# Side-chain changes in an antibody Fv against kynurenine formamidase

The target is kynurenine formamidase: MRMIDLSHFIEEGMPQYPGQPEIKVERLVEVEKDGYQLTELKYVVHLGTHCDAPAHFIEKGDTIEKLPVDFYSGEAVIVDVPHLPDRLMRPELLEGVDLKEGDIVIFRTGMSKYWREEAYIKEFPYLTEELAHFLVDKKVKAIGLDTISPDPVETEDFPVHHVLLGNKVGIIENLTNLEAIDKKRFLFIALPLKIKGSDGSPVRAVAILE

The starting Fv, with heavy (H:) and light (L:) chains each numbered sequentially: VH: QVQLQESGPGLVKPSETLSLTCTVSGFPVGGRLWHWVRQAPGKGLEWLGVILRLGFTLYNTPFTSRLTISVDTSKNQFSLKLSSVTAADTAVYYCARGKSREGFHWGQGTLVTVSS VL: EIVLTQSPDFQSVTPKEKVTITCRASQSVYSFLHWYQQKPDQSPKLLIKHVSTLESGIPSRFSGSGSGTDFTLTINSLEAEDAATYYCQQSNRYPYTFGQGTKLEIK

Predicted starting complex, target first:
């Protein structure tokens, strides 16, 4: 069993969705001075490698603690996304993919190499509404992205979030290290923190290969 | 339908800051995309930039160091500031409404002349 | 940036005739191409969005066609009020860009 880490560091100054509060990481006490170390984190649950619950966009949608523990985990399939001049991910990306009900679809765009660059926020490919509906119709369990969002940052309405979350298709955002996955299919594990009432959670996302 | 009205000084001195406001009527300014476009006398149209939800902005490359677009939700307005102006910045300035990848609906435009 | 090139720059036309204006993009803009009419001392007015969708209130003599890099605005029976400058505009990617304009005059 080989476990590949697909998660970004959680640290001050990390990229975040425009307009959201910055993360605060505060060491309250130190081993040398105080005999132990204690760190306080204050940040939005949609920061870094994380998952979205229906409550993120759906009125009275399920909060993160109400979802099955394996809502974001299971058999995953990699879909490679080529350079897209219009940045639009269309259903044609899935042509030739042997997609099964309950699959987690991991879109590998290559954007994680731009993690600390403006391009990560300004130039990422995102899903068309048609592709979101196609994934729902195929009964995909969740999607994973190495981008900040399945909708563009210039969206007003978040149509892809609404389609996916309204139909209980999970979203995992800000994956990294997808180039280390050398298989088309693998076990993907992302376990949210059991945060009561939350609209999402940070996760430590991993691929398990045999 | 949305109505857009530009306002501000019609004359600005070289090296100073051009400042314009667009008043939005019939439609809330918050959570929407708002654009500025200009047109020099007798010339074509030039897109300057857009402001997104939560204050994120995208500017046309020549203007990145001089342009600031901002939103005031309490007054239902959005604004343009262009610093260090020269005669080349003389133009009719339009505010515009357009969702991502959509066409524009335009304000009336306001002429700004940069002159001593 | 995506350059849009309109043709012709200027055209003098007789009322009731058919007029075509072309717009060529330096790279594909897919269907994210719009047309505007601008009369003297007025702001631009959206005529056609997404290549071929007529904006509400625009006369049916206006139509649009094309895809990818080559687009056409057609006025099927020119009216005197159609004397204006016409612009294409792409919204495929930032920065948004406009064609240089096509001025139509009535003979």
């Amino acid at each position: 069993m080989r476990m590949i880490d697909l998660s970004h560091f959680i640290e001050e100054g990390m990229p975040q969705y425009p307009g959201q509060p910055e993360i605060k990481v505060e060491r309250l006490v130190e081993v040398e001075k105080d005999g132990y170390q204690l760190t306080e984190l204050k940040y939005v649950v949609h920061l870094g490698t994380h998952c979205d619950a229906p409550a993120h966009f759906i009125e009275k949608g399920d909060t993160i603690e109400k979802l099955p523990v394996d809502f974001y985990s299971g058999e995953a399939v990699i879909v490679d996304v080529p350079h897209l001049p219009d940045r639009l991910m269309r259903p044609e990306l899935l042509e030739g993919v042997d997609l099964k009900e309950g699959d987690i679809v991991i879109f590998r765009t290559g954007m994680s190499k731009y993690w600390r660059e403006e391009a990560y926020i300004k130039e990422f490919p995102y899903l068309t509404e048609e592709l979101a509906h196609f994934l729902v119709d195929k009964k995909v369990k969740a999607i994973g992205l190495d981008t900040i969002s399945p909708d563009p940052v210039e969206t007003e309405d978040f149509p892809v979030h609404h389609v996916l979350l309204g139909n209980k298709v999970g979203i995992i955002e800000n994956l990294t290290n997808l180039e280390a996955i050398d298989k088309k299919r693998f076990l993907f594990i992302a376990l949210p923190l059991k945060i009561k009432g939350s609209d999402g959670s940070p996760v430590r996302a991993v691929a398990i290969l045999e | 339908q949305v109505q857009l009205q530009e306002s501000g000084p019609g004359l600005v001195k070289p090296s100073e800051t051009l400042s314009l406001t667009c008043t939005v009527s019939g439609f809330p300014v918050g959570g929407r995309l708002w654009h500025w476009v200009r047109q020099a006398p007798g010339k074509g149209l030039e897109w300057l930039g857009v402001i997104l939800r939560l204050g994120f902005t995208l500017y046309n490359t020549p203007f990145t160091s001089r342009l600031t677009i901002s939103v005031d939700t309490s007054k239902n307005q959005f604004s343009l500031k262009l610093s260090s102006v020269t005669a080349a910045d003389t133009a009719v300035y339009y505010c515009a409404r357009g969702k991502s990848r959509e066409g524009f609906h335009w304000g009336q435009g306001t002429l700004v002349t940069v002159s001593s | 940036e995506i350059v849009l090139t309109q043709s012709p720059d200027f055209q003098s036309v007789t009322p009731k005739e058919k007029v075509t204006i072309t717009c060529r993009a330096s790279q594909s803009v897919y269907s994210f191409l719009h047309w505007y009419q601008q009369k003297p001392d007025q702001s631009p007015k959206l005529l056609i969005k997404h290549v071929s969708t007529l904006e509400s209130g625009i006369p049916s003599r206006f139509s649009g066609s094309g895809s990818g890099t080559d687009f056409t605005l057609t006025i099927n029976s020119l009216e005197a009020e159609d004397a204006a400058t016409y612009y294409c505009q792409q919204s495929n990617r930032y920065p948004y860009t406009f064609g240089q304009g096509t001025k139509l005059e009535i003979k």

All structures and binding outcomes here are computed by a structure prediction model, and none is measured experimentally.

## Trial 1: L:Tyr30Arg

L:Tyr30Arg is predicted to be strongly deleterious. In the parent sequence, meaning the best design so far, this CDR-L1 tyrosine rests against the target's Asp86. An arginine might seem a natural partner for that acid, but the model cannot place the variant reliably, so its contacts offer no explanation. The tyrosine stays.

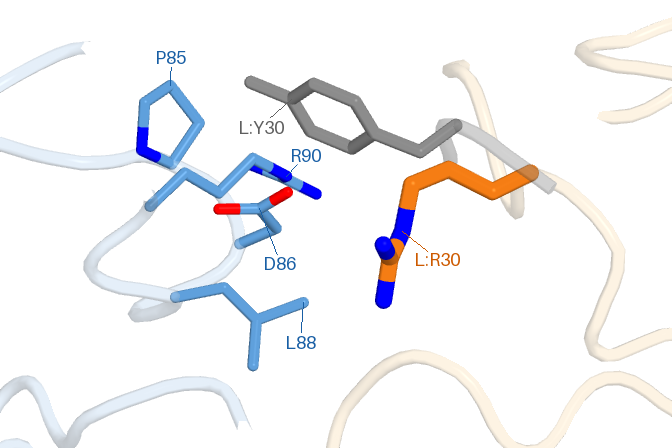
L:Tyr30Arg, with the old side chain in gray, the new one in orange, and target residues Pro85, Asp86, Leu88 and Arg90 in blue. Each close-up shows one of several predicted models, with close polar atoms joined by dashes; the description keeps to bonds found in a majority of the models.

## Trial 2: H:Arg53Pro

In CDR-H2, H:Arg53Pro is computed to be favorable. The arginine lies against the target's Phe158, whereas proline settles along Glu154, Thr155 and Glu156. H:Leu54 moves from target Gly19 to Phe158, H:Phe56 trades target Lys122 for Tyr17, and H:Lys99 loses its salt bridge to target Asp157. A compact, rigid ring probably fits this target loop well enough to outweigh that loss. The change enters the parent sequence.

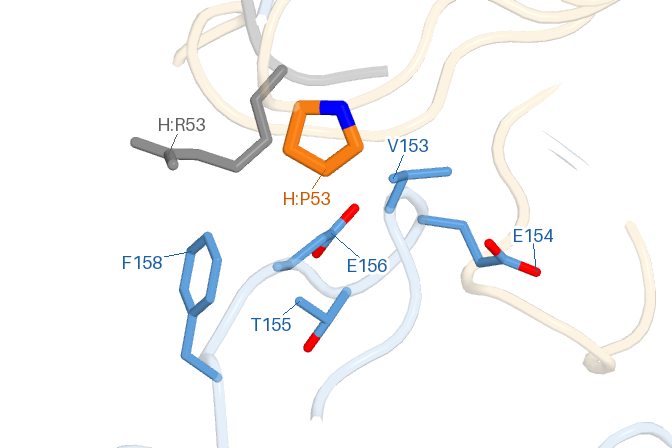
H:Arg53Pro beside target residues Val153, Glu154, Thr155, Glu156 and Phe158.

## Trial 3: H:Ser100His

The CDR-H3 change H:Ser100His is predicted to be strongly beneficial. Serine touches only the target's Glu154. Histidine keeps that contact, reaches target Pro152 and hydrogen-bonds to target Tyr126. Elsewhere, L:Tyr94 gains a hydrogen bond to Glu154, and H:Arg101 no longer sits near the like charge of target Arg87. The imidazole ring plausibly helps by offering both a packing surface and a polar edge. This change is also carried forward.

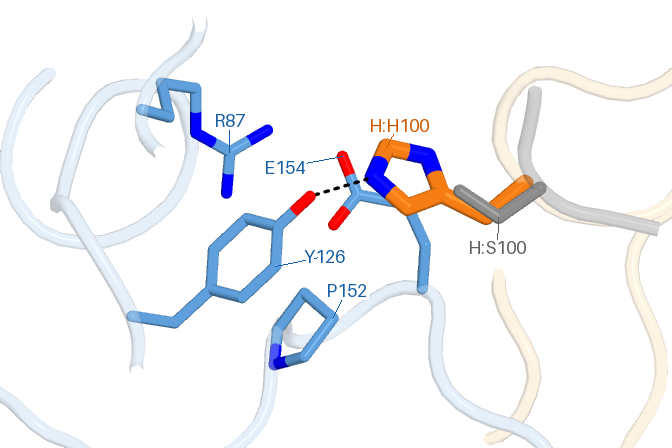
H:Ser100His among target residues Arg87, Tyr126, Pro152 and Glu154.

## Trial 4: H:Arg101Tyr

H:Arg101Tyr is computed to be highly unfavorable. The CDR-H3 arginine lies against target Asp86, hydrogen-bonding to its backbone and to target Tyr126. Tyrosine preserves both bonds and shifts its packing to the target's Leu88 and Tyr126. These contacts do not explain the drop, although losing a positive charge near Asp86 may matter. The parent sequence keeps arginine.

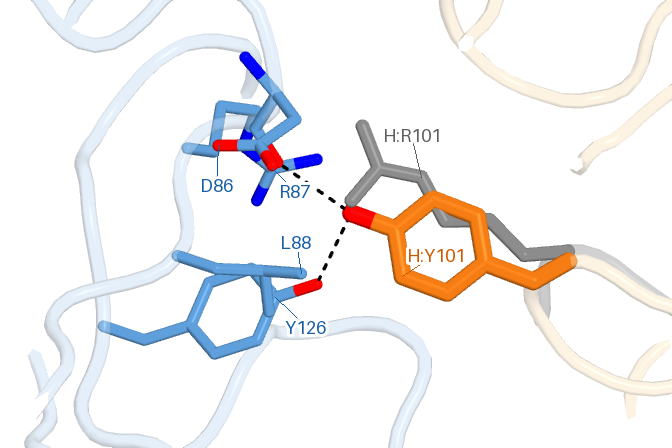
H:Arg101Tyr with target residues Asp86, Arg87, Leu88 and Tyr126.

## Trial 5: H:Leu52His

A strongly deleterious effect is predicted for H:Leu52His. Both side chains touch the target's Val153 and Glu154, but their CDR-H2 neighbors shift: H:Pro53 leaves target Glu154, H:Leu54 exchanges Phe158 for Pro18, and H:Phe56 leaves Tyr17. A restored salt bridge from H:Lys99 to target Asp157 does not compensate. Leucine's shape seems to seat the loop better, and it is retained.

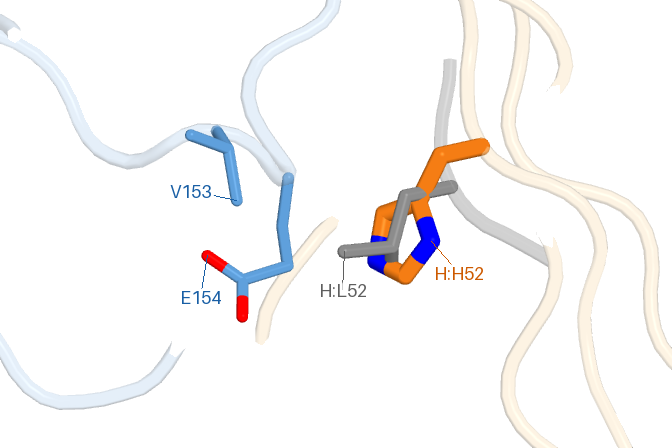
H:Leu52His next to target residues Val153 and Glu154.

## Trial 6: H:His100Ala

H:His100Ala is computed to be very unfavorable. Alanine still touches target Glu154 but gives up the contact with Pro152 and the hydrogen bond to Tyr126. L:Tyr94 loses its bond to Glu154, and H:Arg101 is again close to target Arg87. The pattern mirrors that of serine, suggesting that a small residue cannot span this site. Histidine stays.

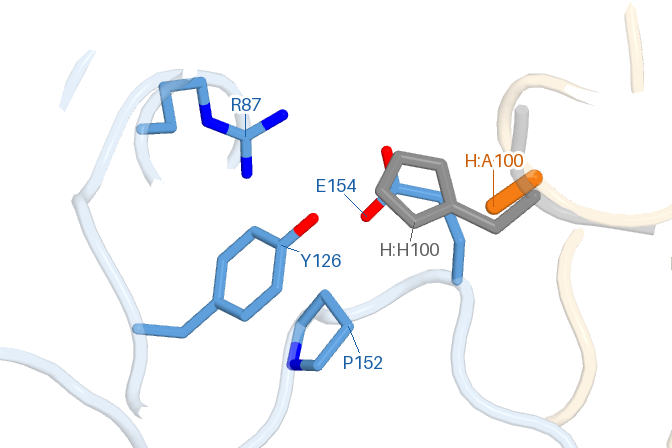
H:His100Ala with target residues Arg87, Tyr126, Pro152 and Glu154.

## Trial 7: L:Tyr30Phe

L:Tyr30Phe is predicted to be beneficial. The change removes only a hydroxyl group, and either ring lies against the target's Pro85 and Asp86, so the contacts leave the gain unexplained. One possibility is that the ring does the useful packing while the hydroxyl is partly shielded from water without finding a partner. Phenylalanine joins the parent sequence.

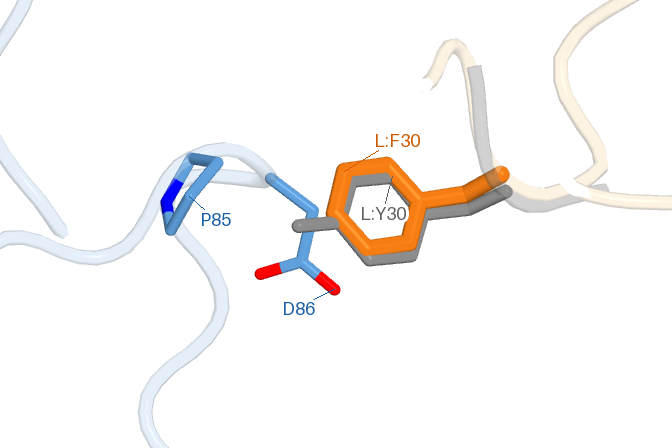
L:Tyr30Phe beside target residues Pro85 and Asp86.

## Trial 8: H:Leu54Trp

For H:Leu54Trp, the computed outcome is highly unfavorable. This CDR-H2 leucine spans the target's Tyr17 and Phe158, while tryptophan, despite its size, keeps only Tyr17. H:Pro53 also loses target Thr155, and H:Phe56 loses target Tyr17 and Val153. The bulky indole probably displaces its neighbors from their packing. The parent sequence is unchanged.

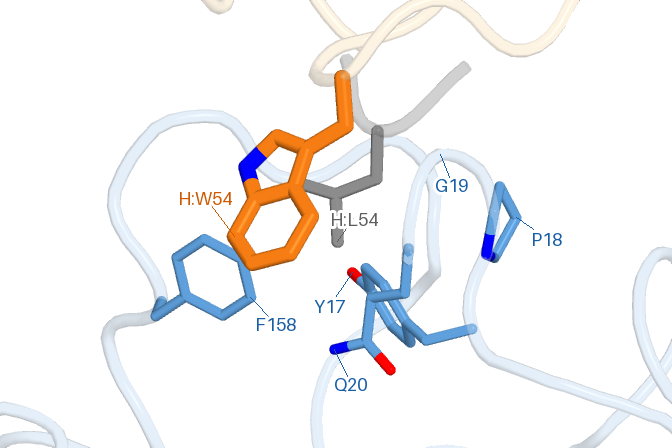
H:Leu54Trp among target residues Tyr17, Pro18, Gly19, Gln20 and Phe158.

## Trial 9: L:Phe30Lys

L:Phe30Lys is predicted to be severely deleterious. It replaces the ring lying on the target's Pro85 and Asp86 with a flexible, charged chain. The modelled complex is too uncertain for new contacts to be read. Together with the earlier arginine, the result suggests that an aromatic surface matters more here than a charge opposite to Asp86. Phenylalanine remains.

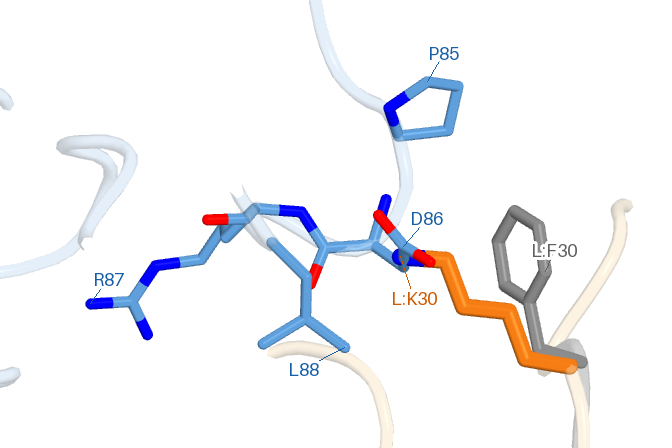
L:Phe30Lys, superimposed on the parent sequence's pose, with target residues Pro85, Asp86, Arg87 and Leu88.

## Trial 10: L:Tyr94Arg

In CDR-L3, L:Tyr94Arg is computed to be unfavorable. Tyrosine touches and hydrogen-bonds to target Glu154. Arginine forms a salt bridge with that acid and bonds to the backbone of target Lys122, but it also approaches target Arg87. Meanwhile H:Pro53 loses target Glu154 and Thr155, and H:Leu54 slips from Phe158 to Gly19. Repulsion and lost packing may outweigh the new bonds, and the change is dropped.

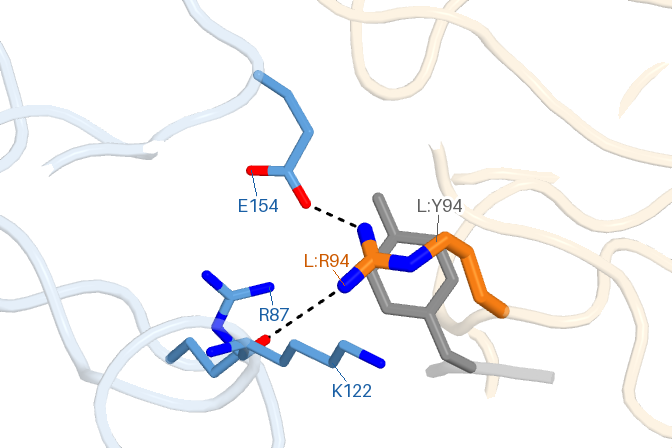
L:Tyr94Arg with target residues Arg87, Lys122 and Glu154.

## Trial 11: H:Leu54Ile

H:Leu54Ile is predicted to be strongly deleterious. Isoleucine keeps the target's Tyr17 but meets Pro18 instead of Phe158. As with tryptophan, H:Pro53 parts from target Thr155, and H:Phe56 from target Tyr17 and Val153. Because leucine and isoleucine are isomers, this position appears to need a particular shape as well as hydrophobicity. Leucine is kept.

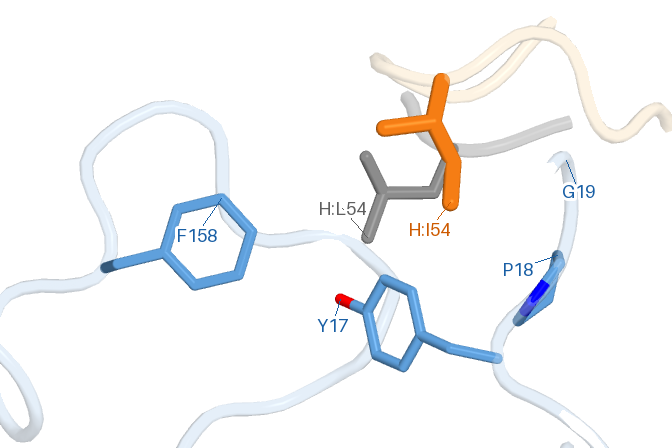
H:Leu54Ile near target residues Tyr17, Pro18, Gly19 and Phe158.

## Trial 12: H:Leu58Tyr

An unfavorable result is computed for H:Leu58Tyr in CDR-H2. Tyrosine preserves leucine's contact with target Lys122 and adds a hydrogen bond to its backbone. H:Phe56 also reaches Lys122, and H:Lys99 pairs with target Asp157. However, H:Pro53, H:Leu54 and H:Phe56 lose the target's Thr155, Phe158 and Tyr17, respectively. The new bond may draw the loop out of a better arrangement. The parent sequence stands.

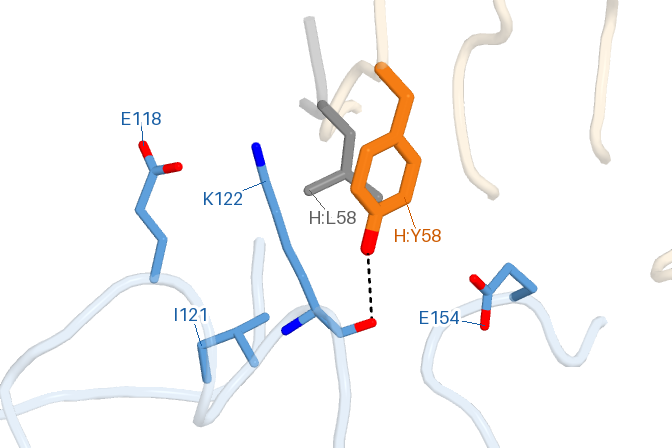
H:Leu58Tyr beside target residues Glu118, Ile121, Lys122 and Glu154.

## Trial 13: H:His100Pro

H:His100Pro is predicted to be highly deleterious. Proline touches target Glu154 but reproduces neither histidine's bond to Tyr126 nor its packing against Pro152. L:Tyr94 disengages from Glu154, and H:Lys99 from target Glu156. Like serine and alanine, proline seems to lack the necessary reach, and it may also constrain the CDR-H3 backbone. Histidine is retained.

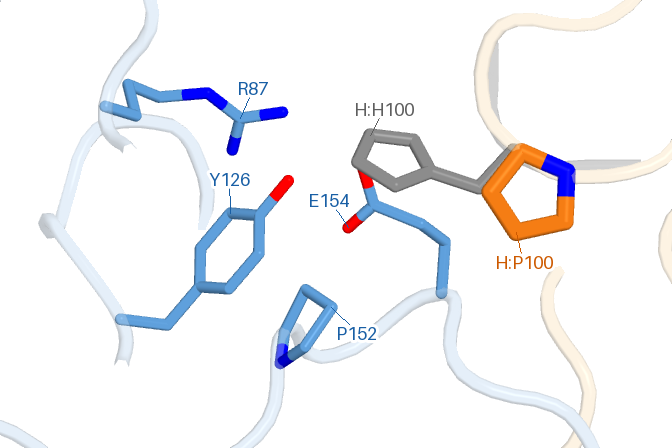
H:His100Pro among target residues Arg87, Tyr126, Pro152 and Glu154.

## Trial 14: H:Pro53Trp

The change H:Pro53Trp is computed to be strongly unfavorable. Where proline fits along the target's Glu154, Thr155 and Glu156, tryptophan only grazes Pro18. H:Leu33 stops packing against target Glu156, and H:Leu54 loses Tyr17 and Phe158, although H:Lys99 regains its salt bridge. With both arginine and tryptophan faring worse than proline, this position appears to suit a compact residue. Proline stays.

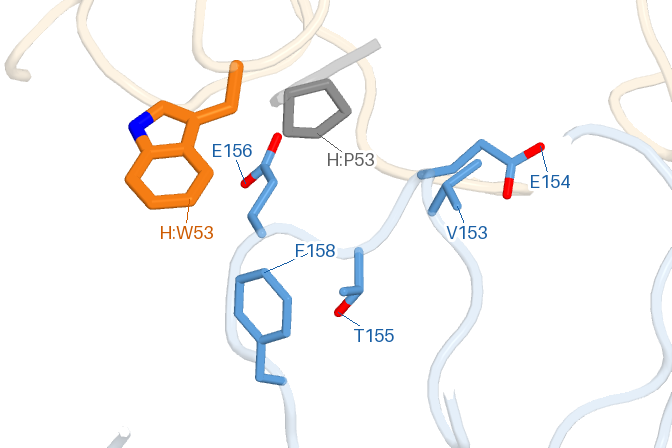
H:Pro53Trp with target residues Val153, Glu154, Thr155, Glu156 and Phe158.

## Trial 15: H:Leu52Ile

H:Leu52Ile is predicted to be deleterious. Isoleucine contacts the target's Val153 and Glu154 as leucine does, yet H:Pro53 loses Glu154 and Thr155, and H:Leu54 moves from target Phe158 to Pro18. New contacts from H:Phe56 to target Lys122 and from H:Lys99 to target Asp157 do not make up the difference. Branching nearer the backbone may unsettle CDR-H2, though at less cost than a polar histidine. Leucine remains.

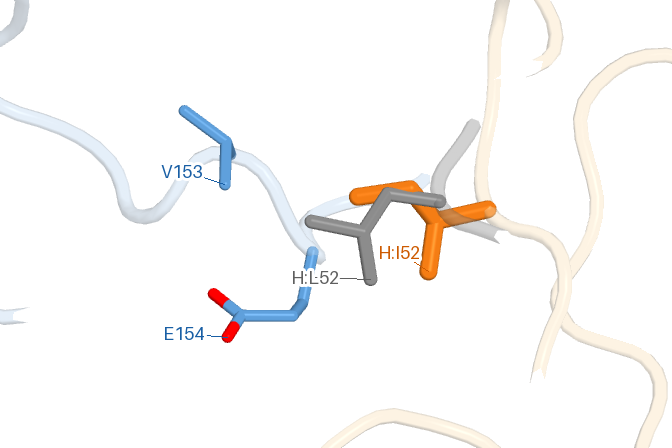
H:Leu52Ile beside target residues Val153 and Glu154.

## Trial 16: H:Arg32Gly

In CDR-H1, H:Arg32Gly is computed to be very unfavorable. Arginine lies against target Glu156, which glycine hardly reaches. H:Pro53 also loses its whole stretch of contact from target Glu154 to Glu156, while H:Leu54 picks up Gly19. The arginine probably helps hold this acidic loop against the heavy chain, and glycine's flexibility may add to the cost. The change is not kept.

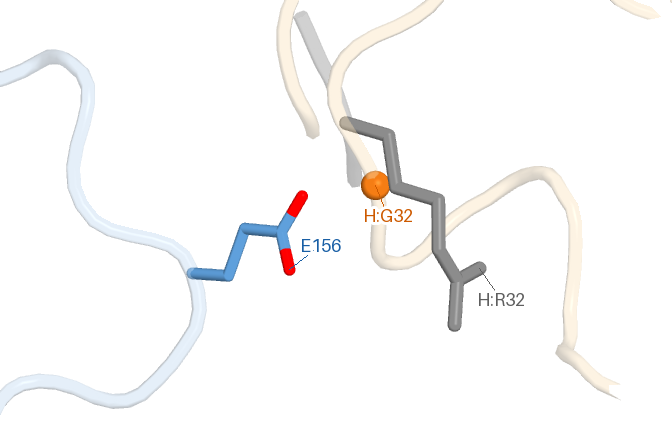
H:Arg32Gly next to target residue Glu156.

## Trial 17: L:Phe30Arg

L:Phe30Arg is predicted to be strongly deleterious. Arginine keeps phenylalanine's contacts with the target's Pro85 and Asp86 and adds a salt bridge to Asp86. Farther away, H:Leu52 loses target Glu154, H:His100 loses target Pro152, and H:Arg101 loses its hydrogen bond to target Tyr126. The charge pair apparently cannot replace an aromatic ring's contribution to the overall fit. The parent sequence keeps phenylalanine.

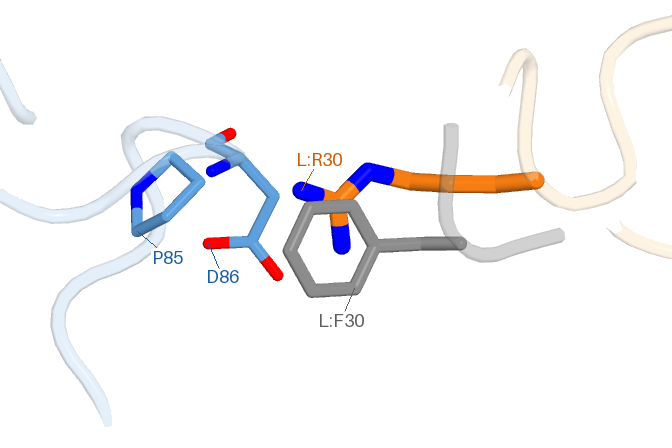
L:Phe30Arg with target residues Pro85 and Asp86.

## H:Arg53Pro + H:Ser100His + L:Tyr30Phe

The best design overall carries H:Arg53Pro + H:Ser100His + L:Tyr30Phe. This combination is predicted to be strongly beneficial relative to the start, and its interface is modelled with confidence.

Its sequence is: VH: QVQLQESGPGLVKPSETLSLTCTVSGFPVGGRLWHWVRQAPGKGLEWLGVILPLGFTLYNTPFTSRLTISVDTSKNQFSLKLSSVTAADTAVYYCARGKHREGFHWGQGTLVTVSS VL: EIVLTQSPDFQSVTPKEKVTITCRASQSVFSFLHWYQQKPDQSPKLLIKHVSTLESGIPSRFSGSGSGTDFTLTINSLEAEDAATYYCQQSNRYPYTFGQGTKLEIK

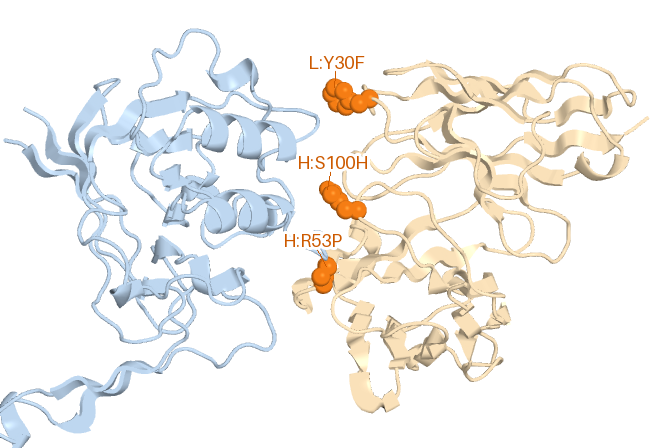
The whole final complex, with the target in pale blue, the binder in pale orange, and the side chains that differ from the start as orange spheres.

## What this target wants from a binder

The predictions favor a close fit around the target loop from Pro152 to Phe158. Target Glu156 meets H:Arg32, H:Lys99, the backbone of H:Leu33 and a salt bridge from H:Arg97, although only H:Arg32 is varied here. In CDR-H2, the preferred residues are a compact H:Pro53 flanked by H:Leu52 and H:Leu54, with H:Leu58 on target Lys122. The untested H:Phe56 covers the target's Tyr17, Pro18, Ile121 and Val153.

Around target Tyr126, the predictions favor H:His100, which both packs and hydrogen-bonds, beside the positively charged H:Arg101. In the light chain they favor aromatic residues: L:Phe30 against target Pro85 and Asp86, and L:Tyr94 bonded to target Glu154.

The computed outcomes argue against positive charges in place of those light-chain rings, small residues in place of H:Arg32 or H:His100, and added bulk or altered branching at the tested CDR-H2 positions. On this surface, a new salt bridge or hydrogen bond is expected to be a poor trade when it comes with lost packing along the target loop.